Single changes to a nanobody against a Chloroflexota helix-turn-helix protein

The target is the HTH iclR-type domain-containing protein from a Chloroflexota bacterium.

Target sequence: MKTKKFENRIMAKLNEIAEIIRREGKISFGKLCVKAHIAPPTLYNYWRAMRDLFNDIDYEGGIFFVKQRGENHE

Starting nanobody, numbered sequentially along the chain rather than by an antibody scheme: QVQLQESGGGLVQPGGSLRLSCIASGRTSSILFIGWFRQVPGKERTFVSGIFFEDDVTYYVNSVKGRFTISRDRAKNTVYLQMNSLKPEDTAVYYCAAYGGRDFIDYWGQGTQVTVSS

Here is the predicted structure of the unmutated complex.
Amino acid sequence: MKTKKFENRIMAKLNEIAEIIRREGKISFGKLCVKAHIAPPTLYNYWRAMRDLFNDIDYEGGIFFVKQRGENHE
Amino acid sequence: QVQLQESGGGLVQPGGSLRLSCIASGRTSSILFIGWFRQVPGKERTFVSGIFFEDDVTYYVNSVKGRFTISRDRAKNTVYLQMNSLKPEDTAVYYCAAYGGRDFIDYWGQGTQVTVSS
Repeated sequence: MKTKKFENRIMAKLNEIAEIIRREGKISFGKLCVKAHIAPPTLYNYWRAMRDLFNDIDYEGGIFFVKQRGENHE
Repeated sequence: QVQLQESGGGLVQPGGSLRLSCIASGRTSSILFIGWFRQVPGKERTFVSGIFFEDDVTYYVNSVKGRFTISRDRAKNTVYLQMNSLKPEDTAVYYCAAYGGRDFIDYWGQGTQVTVSS
């Protein structure tokens, strides 16, 4: 199961999740599960695996959000 | 630091109903999410339904949508799973589980048996 196709599918799903967060500006964990059609345990595993991959997205207090524009010049 | 106790399981005929309860005690203010998982012998626990405590958003897996309803009573630190239109395929040990901020599921109850058979 751990093939290049599997890695590509995971990355595609992570990008889909990221685009939802960017479109919303901020979104709760539960609402993201519903909007992305992903069960909570699965979303948690994806976020834990990718938390360093998207430098414009953060998570705190149950909310995913896009960092403020002034904070994004890195 | 958190203890979870399930109740409400039992034997019921197909088409019947049961209501499961999950009572939380201990440091319950740290709980962010409570969910129900179920397990049949020889298989892994699988997610059924959950509720997020910040905004009361609920999630259901497709096989239980429209039949199961999750809810909570904040004053009693209790989460309920109302199970209607039960099928033999719903037979399992049902566990409540809580997310408290470390791993996704930090705490588990002991489980309650649900048996759906004629």

Every verdict on binding here comes from scoring the interface of a predicted structure, so neither structures nor outcomes are measured.

The first trial makes p.Phe52Asn in CDR2 and scores far below the starting design. The binder's Phe52 lies against the target's Phe29, Gly30 and Pro40, whereas the asparagine variant cannot be placed with confidence. A small polar amide is probably a poor substitute for a ring on this nonpolar patch.

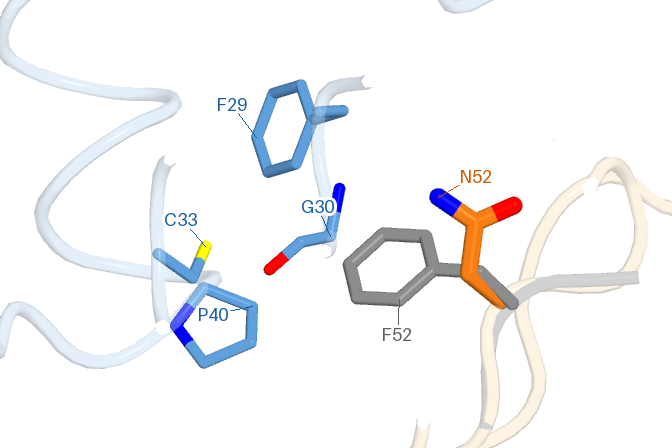
The p.Phe52Asn variant laid onto the earlier pose, with the old side chain gray, the new one orange and target Phe29, Gly30, Cys33 and Pro40 blue. Only one of the repeated predictions is pictured each time, with dashes for its possible hydrogen bonds; the text counts only contacts that most of the models share.

With p.Phe33Met in CDR1, the design comes out ahead in the prediction and becomes the incumbent. Both side chains rest on target Pro40, but elsewhere the binder's Tyr99 gains a hydrogen bond to the target's Tyr59. Flexible methionine may preserve the nonpolar contact while letting its neighbours settle differently.

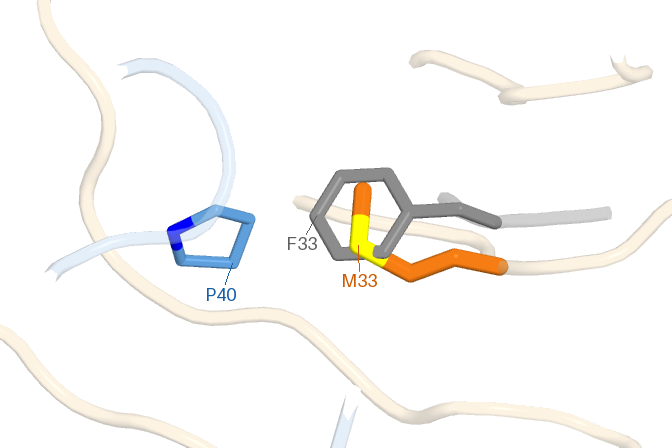
The p.Phe33Met change beside target Pro40.

Next, p.Phe104Val in CDR3 brings a large predicted loss. Phenylalanine spans target Pro40, Pro41 and Tyr44; valine keeps only Tyr44, adding a backbone hydrogen bond to it. The bond from binder Tyr99 to target Tyr59 also goes, though binder Phe47 picks up target Ala39. Valine seems too short to cover the ring's surface.

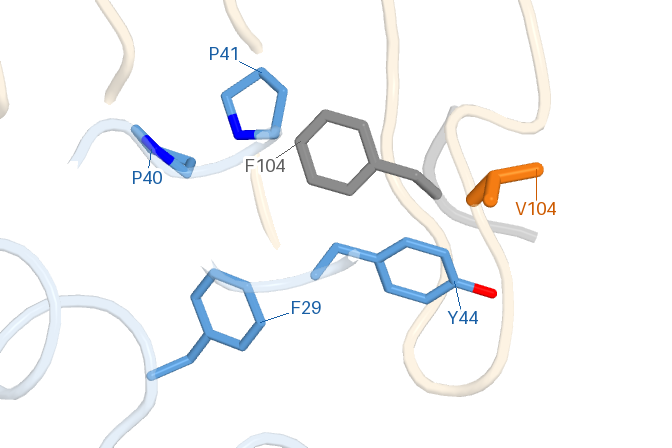
The p.Phe104Val change with target Phe29, Pro40, Pro41 and Tyr44.

The modelled interaction gets much weaker with p.Tyr59Val in the binder's CDR2. This tyrosine stretches across target Cys33, Val34, Ile38, Ala39 and Pro40 and hydrogen-bonds to the Ala39 backbone. Valine reaches only Pro40. Binder Phe47 again meets target Ala39, apparently too little to replace so broad a contact.

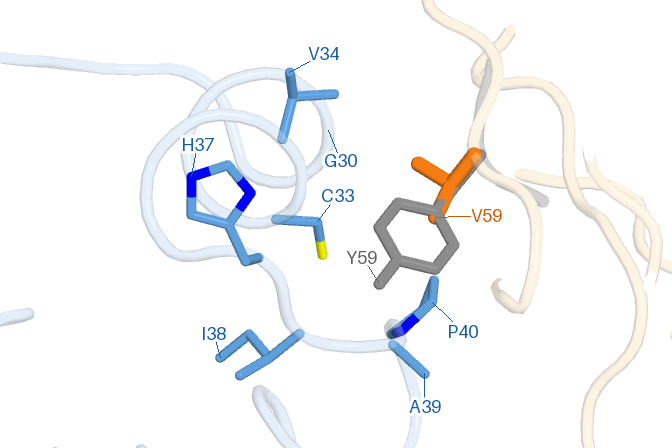
The binder's p.Tyr59Val change among target residues including Cys33, Val34, Ile38, Ala39 and Pro40.

In CDR3, p.Asp103Ser scores about level with the incumbent and is not kept. Either residue only grazes target Tyr44, so the acid probably contributes little.

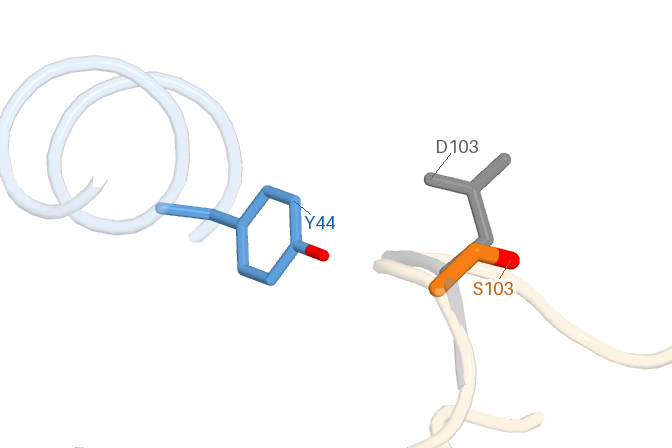
The p.Asp103Ser change near target Tyr44.

Its neighbour, p.Arg102Ser, comes out behind in the prediction. Arginine and serine alike make only marginal contact with target Tyr44, so the contacts do not explain this loss.

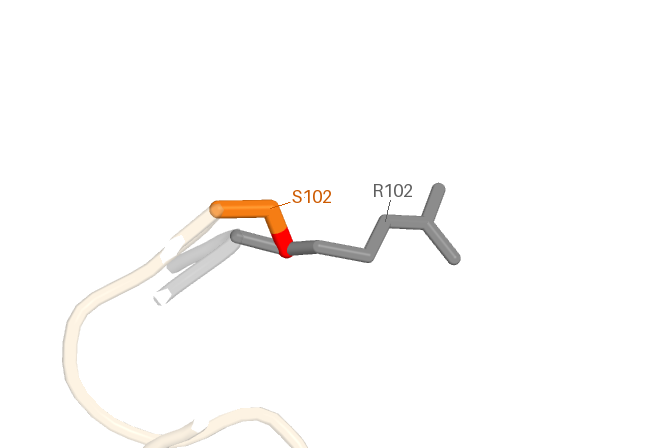
The p.Arg102Ser change, with no target residue close enough to draw.

The p.Phe104Leu variant is expected to be a much weaker binder than the incumbent. Like valine, leucine holds target Tyr44 by packing and a backbone hydrogen bond but gives up Pro40 and Pro41. Binder Asp103 gains a backbone hydrogen bond to Tyr44, while binder Tyr99 loses its bond to target Tyr59. Two aliphatic replacements faring alike suggest that the site favors a broad, flat ring over hydrophobicity alone.

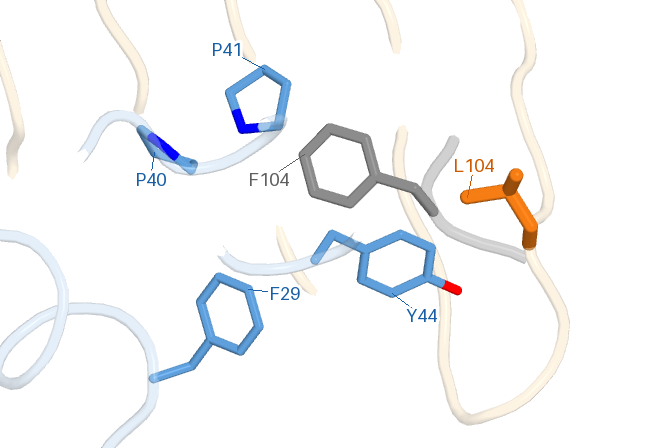
The p.Phe104Leu change with target Phe29, Pro40, Pro41 and Tyr44.

Also in CDR3, p.Gly101Lys gives a predicted gain and joins Met33 in the incumbent. Glycine has no consistent contact, whereas lysine makes a backbone hydrogen bond to target Tyr59 and leans on target Gly61. The wider interface shifts too: binder Leu32 meets target Phe29, binder Tyr99 meets target Pro41, and binder Arg102 forms a salt bridge with target Glu60. In exchange, the hydrogen bonds from binder Tyr59 to target Ala39 and from binder Tyr99 to target Tyr59 disappear, and binder Phe104 leaves target Pro40. The benefit plausibly comes from reseating the loop as well as from the lysine itself.

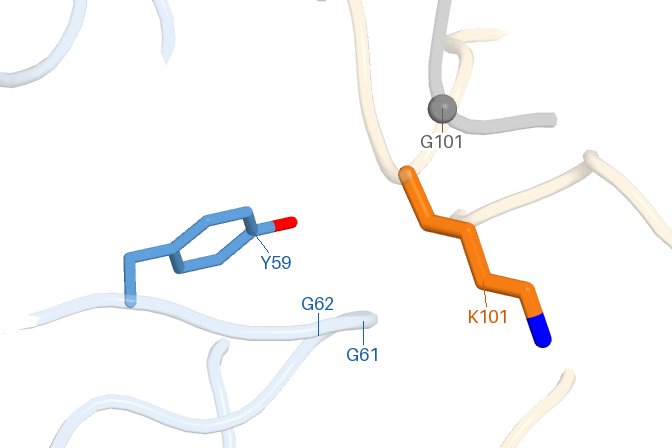
The p.Gly101Lys change beside target Tyr59, Gly61 and Gly62.

In CDR1, p.Leu32Ala scores far below this new incumbent. Leucine sits against target Phe29, while alanine merely brushes target Tyr44. Binder Tyr99 also loses target Pro41, and binder Lys101 loses both its contacts, which suggests that the leucine's bulk helps support the new CDR3 arrangement.

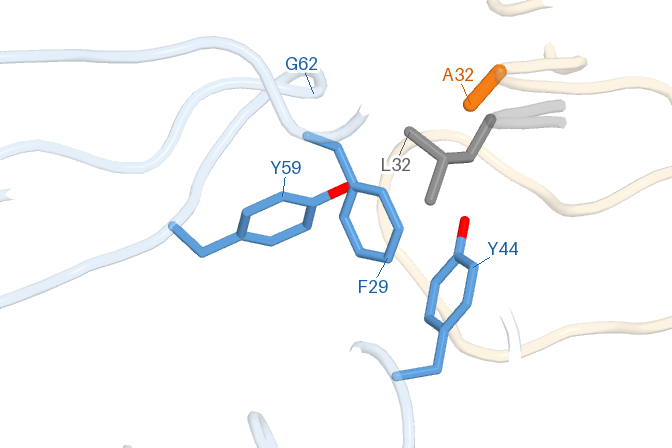
The p.Leu32Ala change with target Phe29, Tyr44, Tyr59 and Gly62.

The prediction hardly moves with p.Gly100Asp in CDR3, and glycine stays. Glycine skims target Tyr44, and aspartate finds no steady partner. Binder Phe47 gains target Ala39 and binder Tyr59 bonds to the backbone of target Ile38, perhaps offsetting the loss of the Arg102 salt bridge.

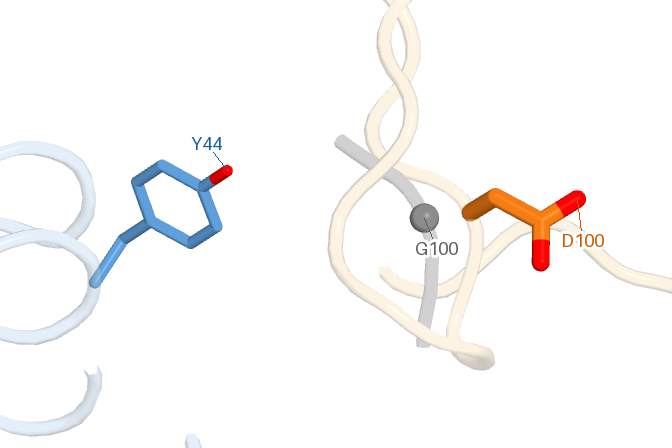
The p.Gly100Asp change near target Tyr44.

Back in CDR2, p.Asp55Asn produces a large predicted loss. Aspartate hydrogen-bonds to target Ser28, which asparagine scarcely contacts. Since the two are almost the same size, the likely difference is the charged carboxylate, a stronger hydrogen-bond acceptor than the amide.

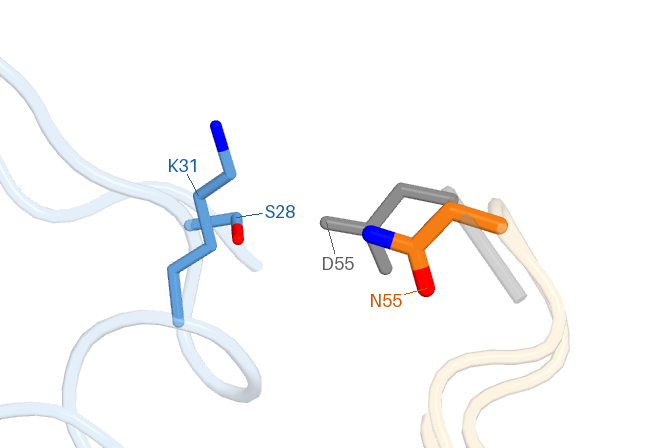
The p.Asp55Asn change with target Ser28 and Lys31.

The p.Phe104Trp variant scores on a par with the incumbent, which keeps its phenylalanine. By now that ring lies against target Tyr44, Trp47 and Tyr59, with a backbone hydrogen bond to Tyr44. Tryptophan lacks the bond but retains all three packing partners and adds target Phe29. This fits a preference for an aromatic, although valine and leucine were tried before Lys101 arrived.

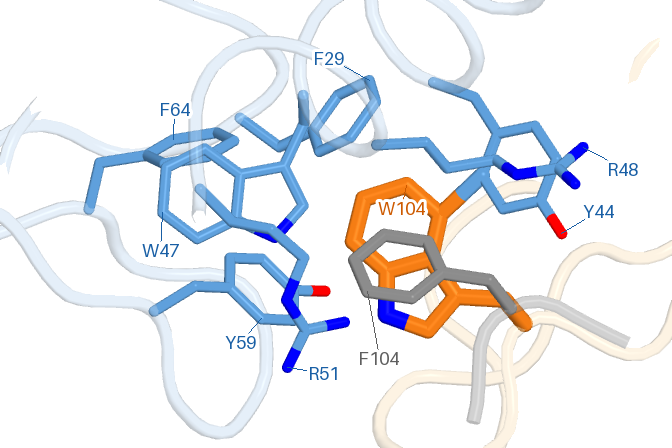
The p.Phe104Trp change among target residues including Phe29, Tyr44, Trp47 and Tyr59.

With p.Asp55Ile, the design falls far behind in the prediction. Isoleucine's side chain cannot replace the hydrogen bond to target Ser28, and no reliable pose emerges. Together with asparagine, it points to a need for the carboxylate.

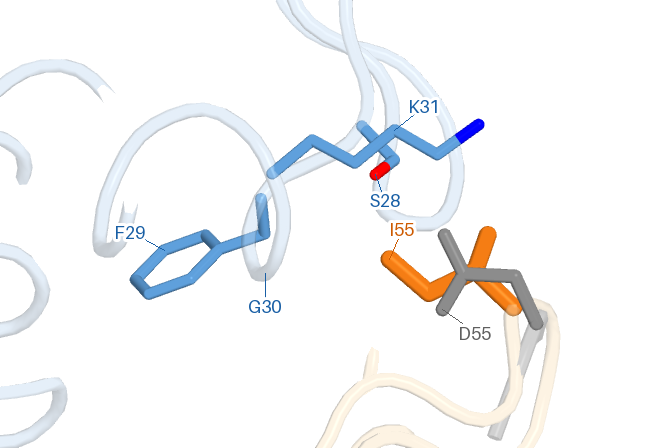
The p.Asp55Ile variant laid onto the earlier pose, with target Ser28, Phe29, Gly30 and Lys31.

In CDR3, p.Tyr99Asp makes the modelled interaction much weaker. Tyrosine nestles against target Pro41 and Tyr44, while the aspartate variant's placement is uncertain. Removing the ring and putting a charge against those largely nonpolar surfaces are both likely costs.

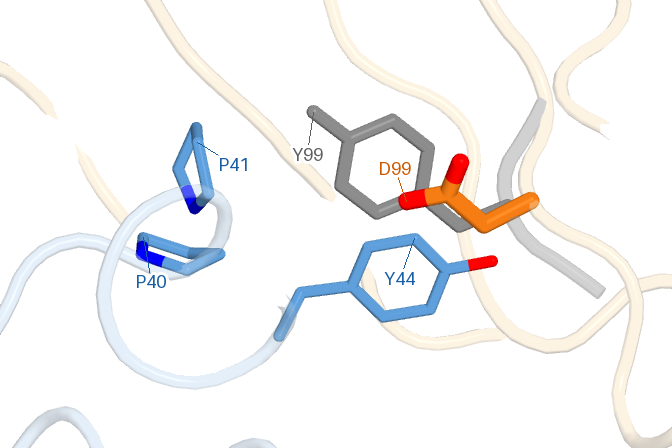
The p.Tyr99Asp variant laid onto the earlier pose, with target Pro40, Pro41 and Tyr44.

Further along CDR3, p.Asp106Met is essentially neutral in the prediction and is not carried forward. Both residues sit at the fringe of target Tyr44. The salt bridge from binder Arg102 to target Glu60 disappears without evident cost.

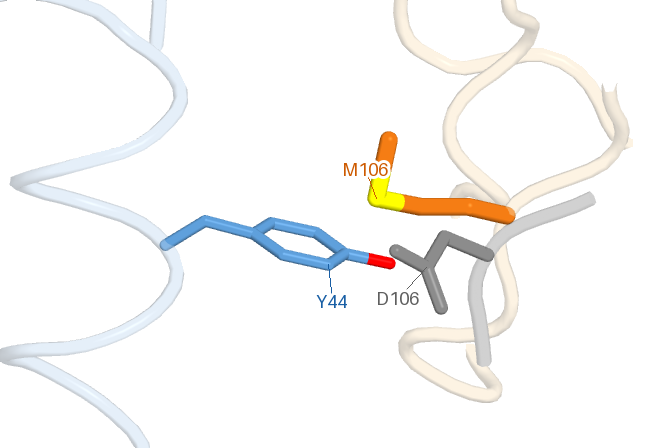
The p.Asp106Met change near target Tyr44.

The binder's p.Tyr59Trp scores about the same as the incumbent, so tyrosine remains. Tryptophan covers the same five target residues and adds His37, while the Arg102 salt bridge is again lost. Set beside valine, this suggests that broad aromatic coverage matters here and that either ring supplies it.

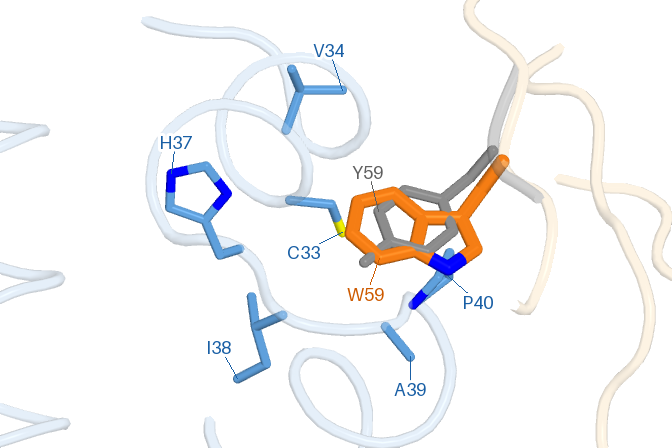
The binder's p.Tyr59Trp change with target Cys33, Val34, His37, Ile38, Ala39 and Pro40.

The p.Asp106Glu variant scores above the incumbent and replaces it. Aspartate lightly touches target Tyr44, and the longer glutamate also brushes Asn45. Binder Arg102 gains contact with target Gly61, while binder Phe104 loses its backbone hydrogen bond to Tyr44. A small loop adjustment is possible, but these contacts do not clearly explain the gain.

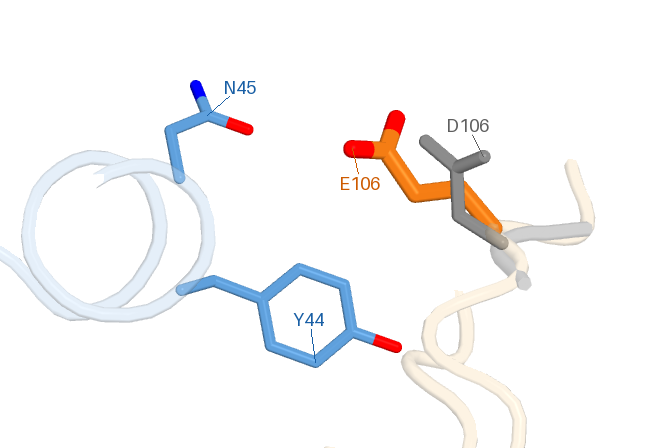
The p.Asp106Glu change near target Tyr44 and Asn45.

The best design overall carries p.Phe33Met, p.Gly101Lys and p.Asp106Glu. Its interface is confidently modelled, and it is expected to be a much stronger binder than the starting nanobody.

Final sequence: QVQLQESGGGLVQPGGSLRLSCIASGRTSSILMIGWFRQVPGKERTFVSGIFFEDDVTYYVNSVKGRFTISRDRAKNTVYLQMNSLKPEDTAVYYCAAYGKRDFIEYWGQGTQVTVSS

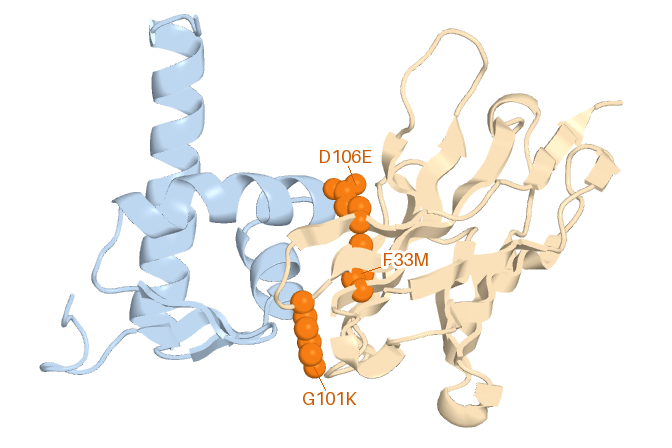
The final complex, with the target pale blue, the binder pale orange and the side chains that differ from the start as orange spheres.

Against this target, the predictions favor broad nonpolar coverage of Phe29, Pro40, Pro41 and Tyr44 and the surface around them. On the binder, that means rings at positions 52, 59, 99 and 104, with tryptophan tolerated at 59 and 104, along with leucine's bulk at 32 and methionine over phenylalanine at 33. Framework Phe37 and Phe47 also cover the target's prolines, though neither is tested. The clearest polar preference is for the binder's Asp55 facing target Ser28.

Around that core, the predictions favor binder Lys101 reaching target Tyr59 and Gly61, arginine over serine at 102, and glutamate at 106. Binder positions 100 and 103 each tolerate the one replacement tried, and the salt bridge to target Glu60 looks dispensable. The changes to avoid are trading the rings at 52, 59, 99 or 104 for smaller aliphatic or polar side chains, trimming Leu32, and removing the charge of Asp55, even with a near match such as asparagine.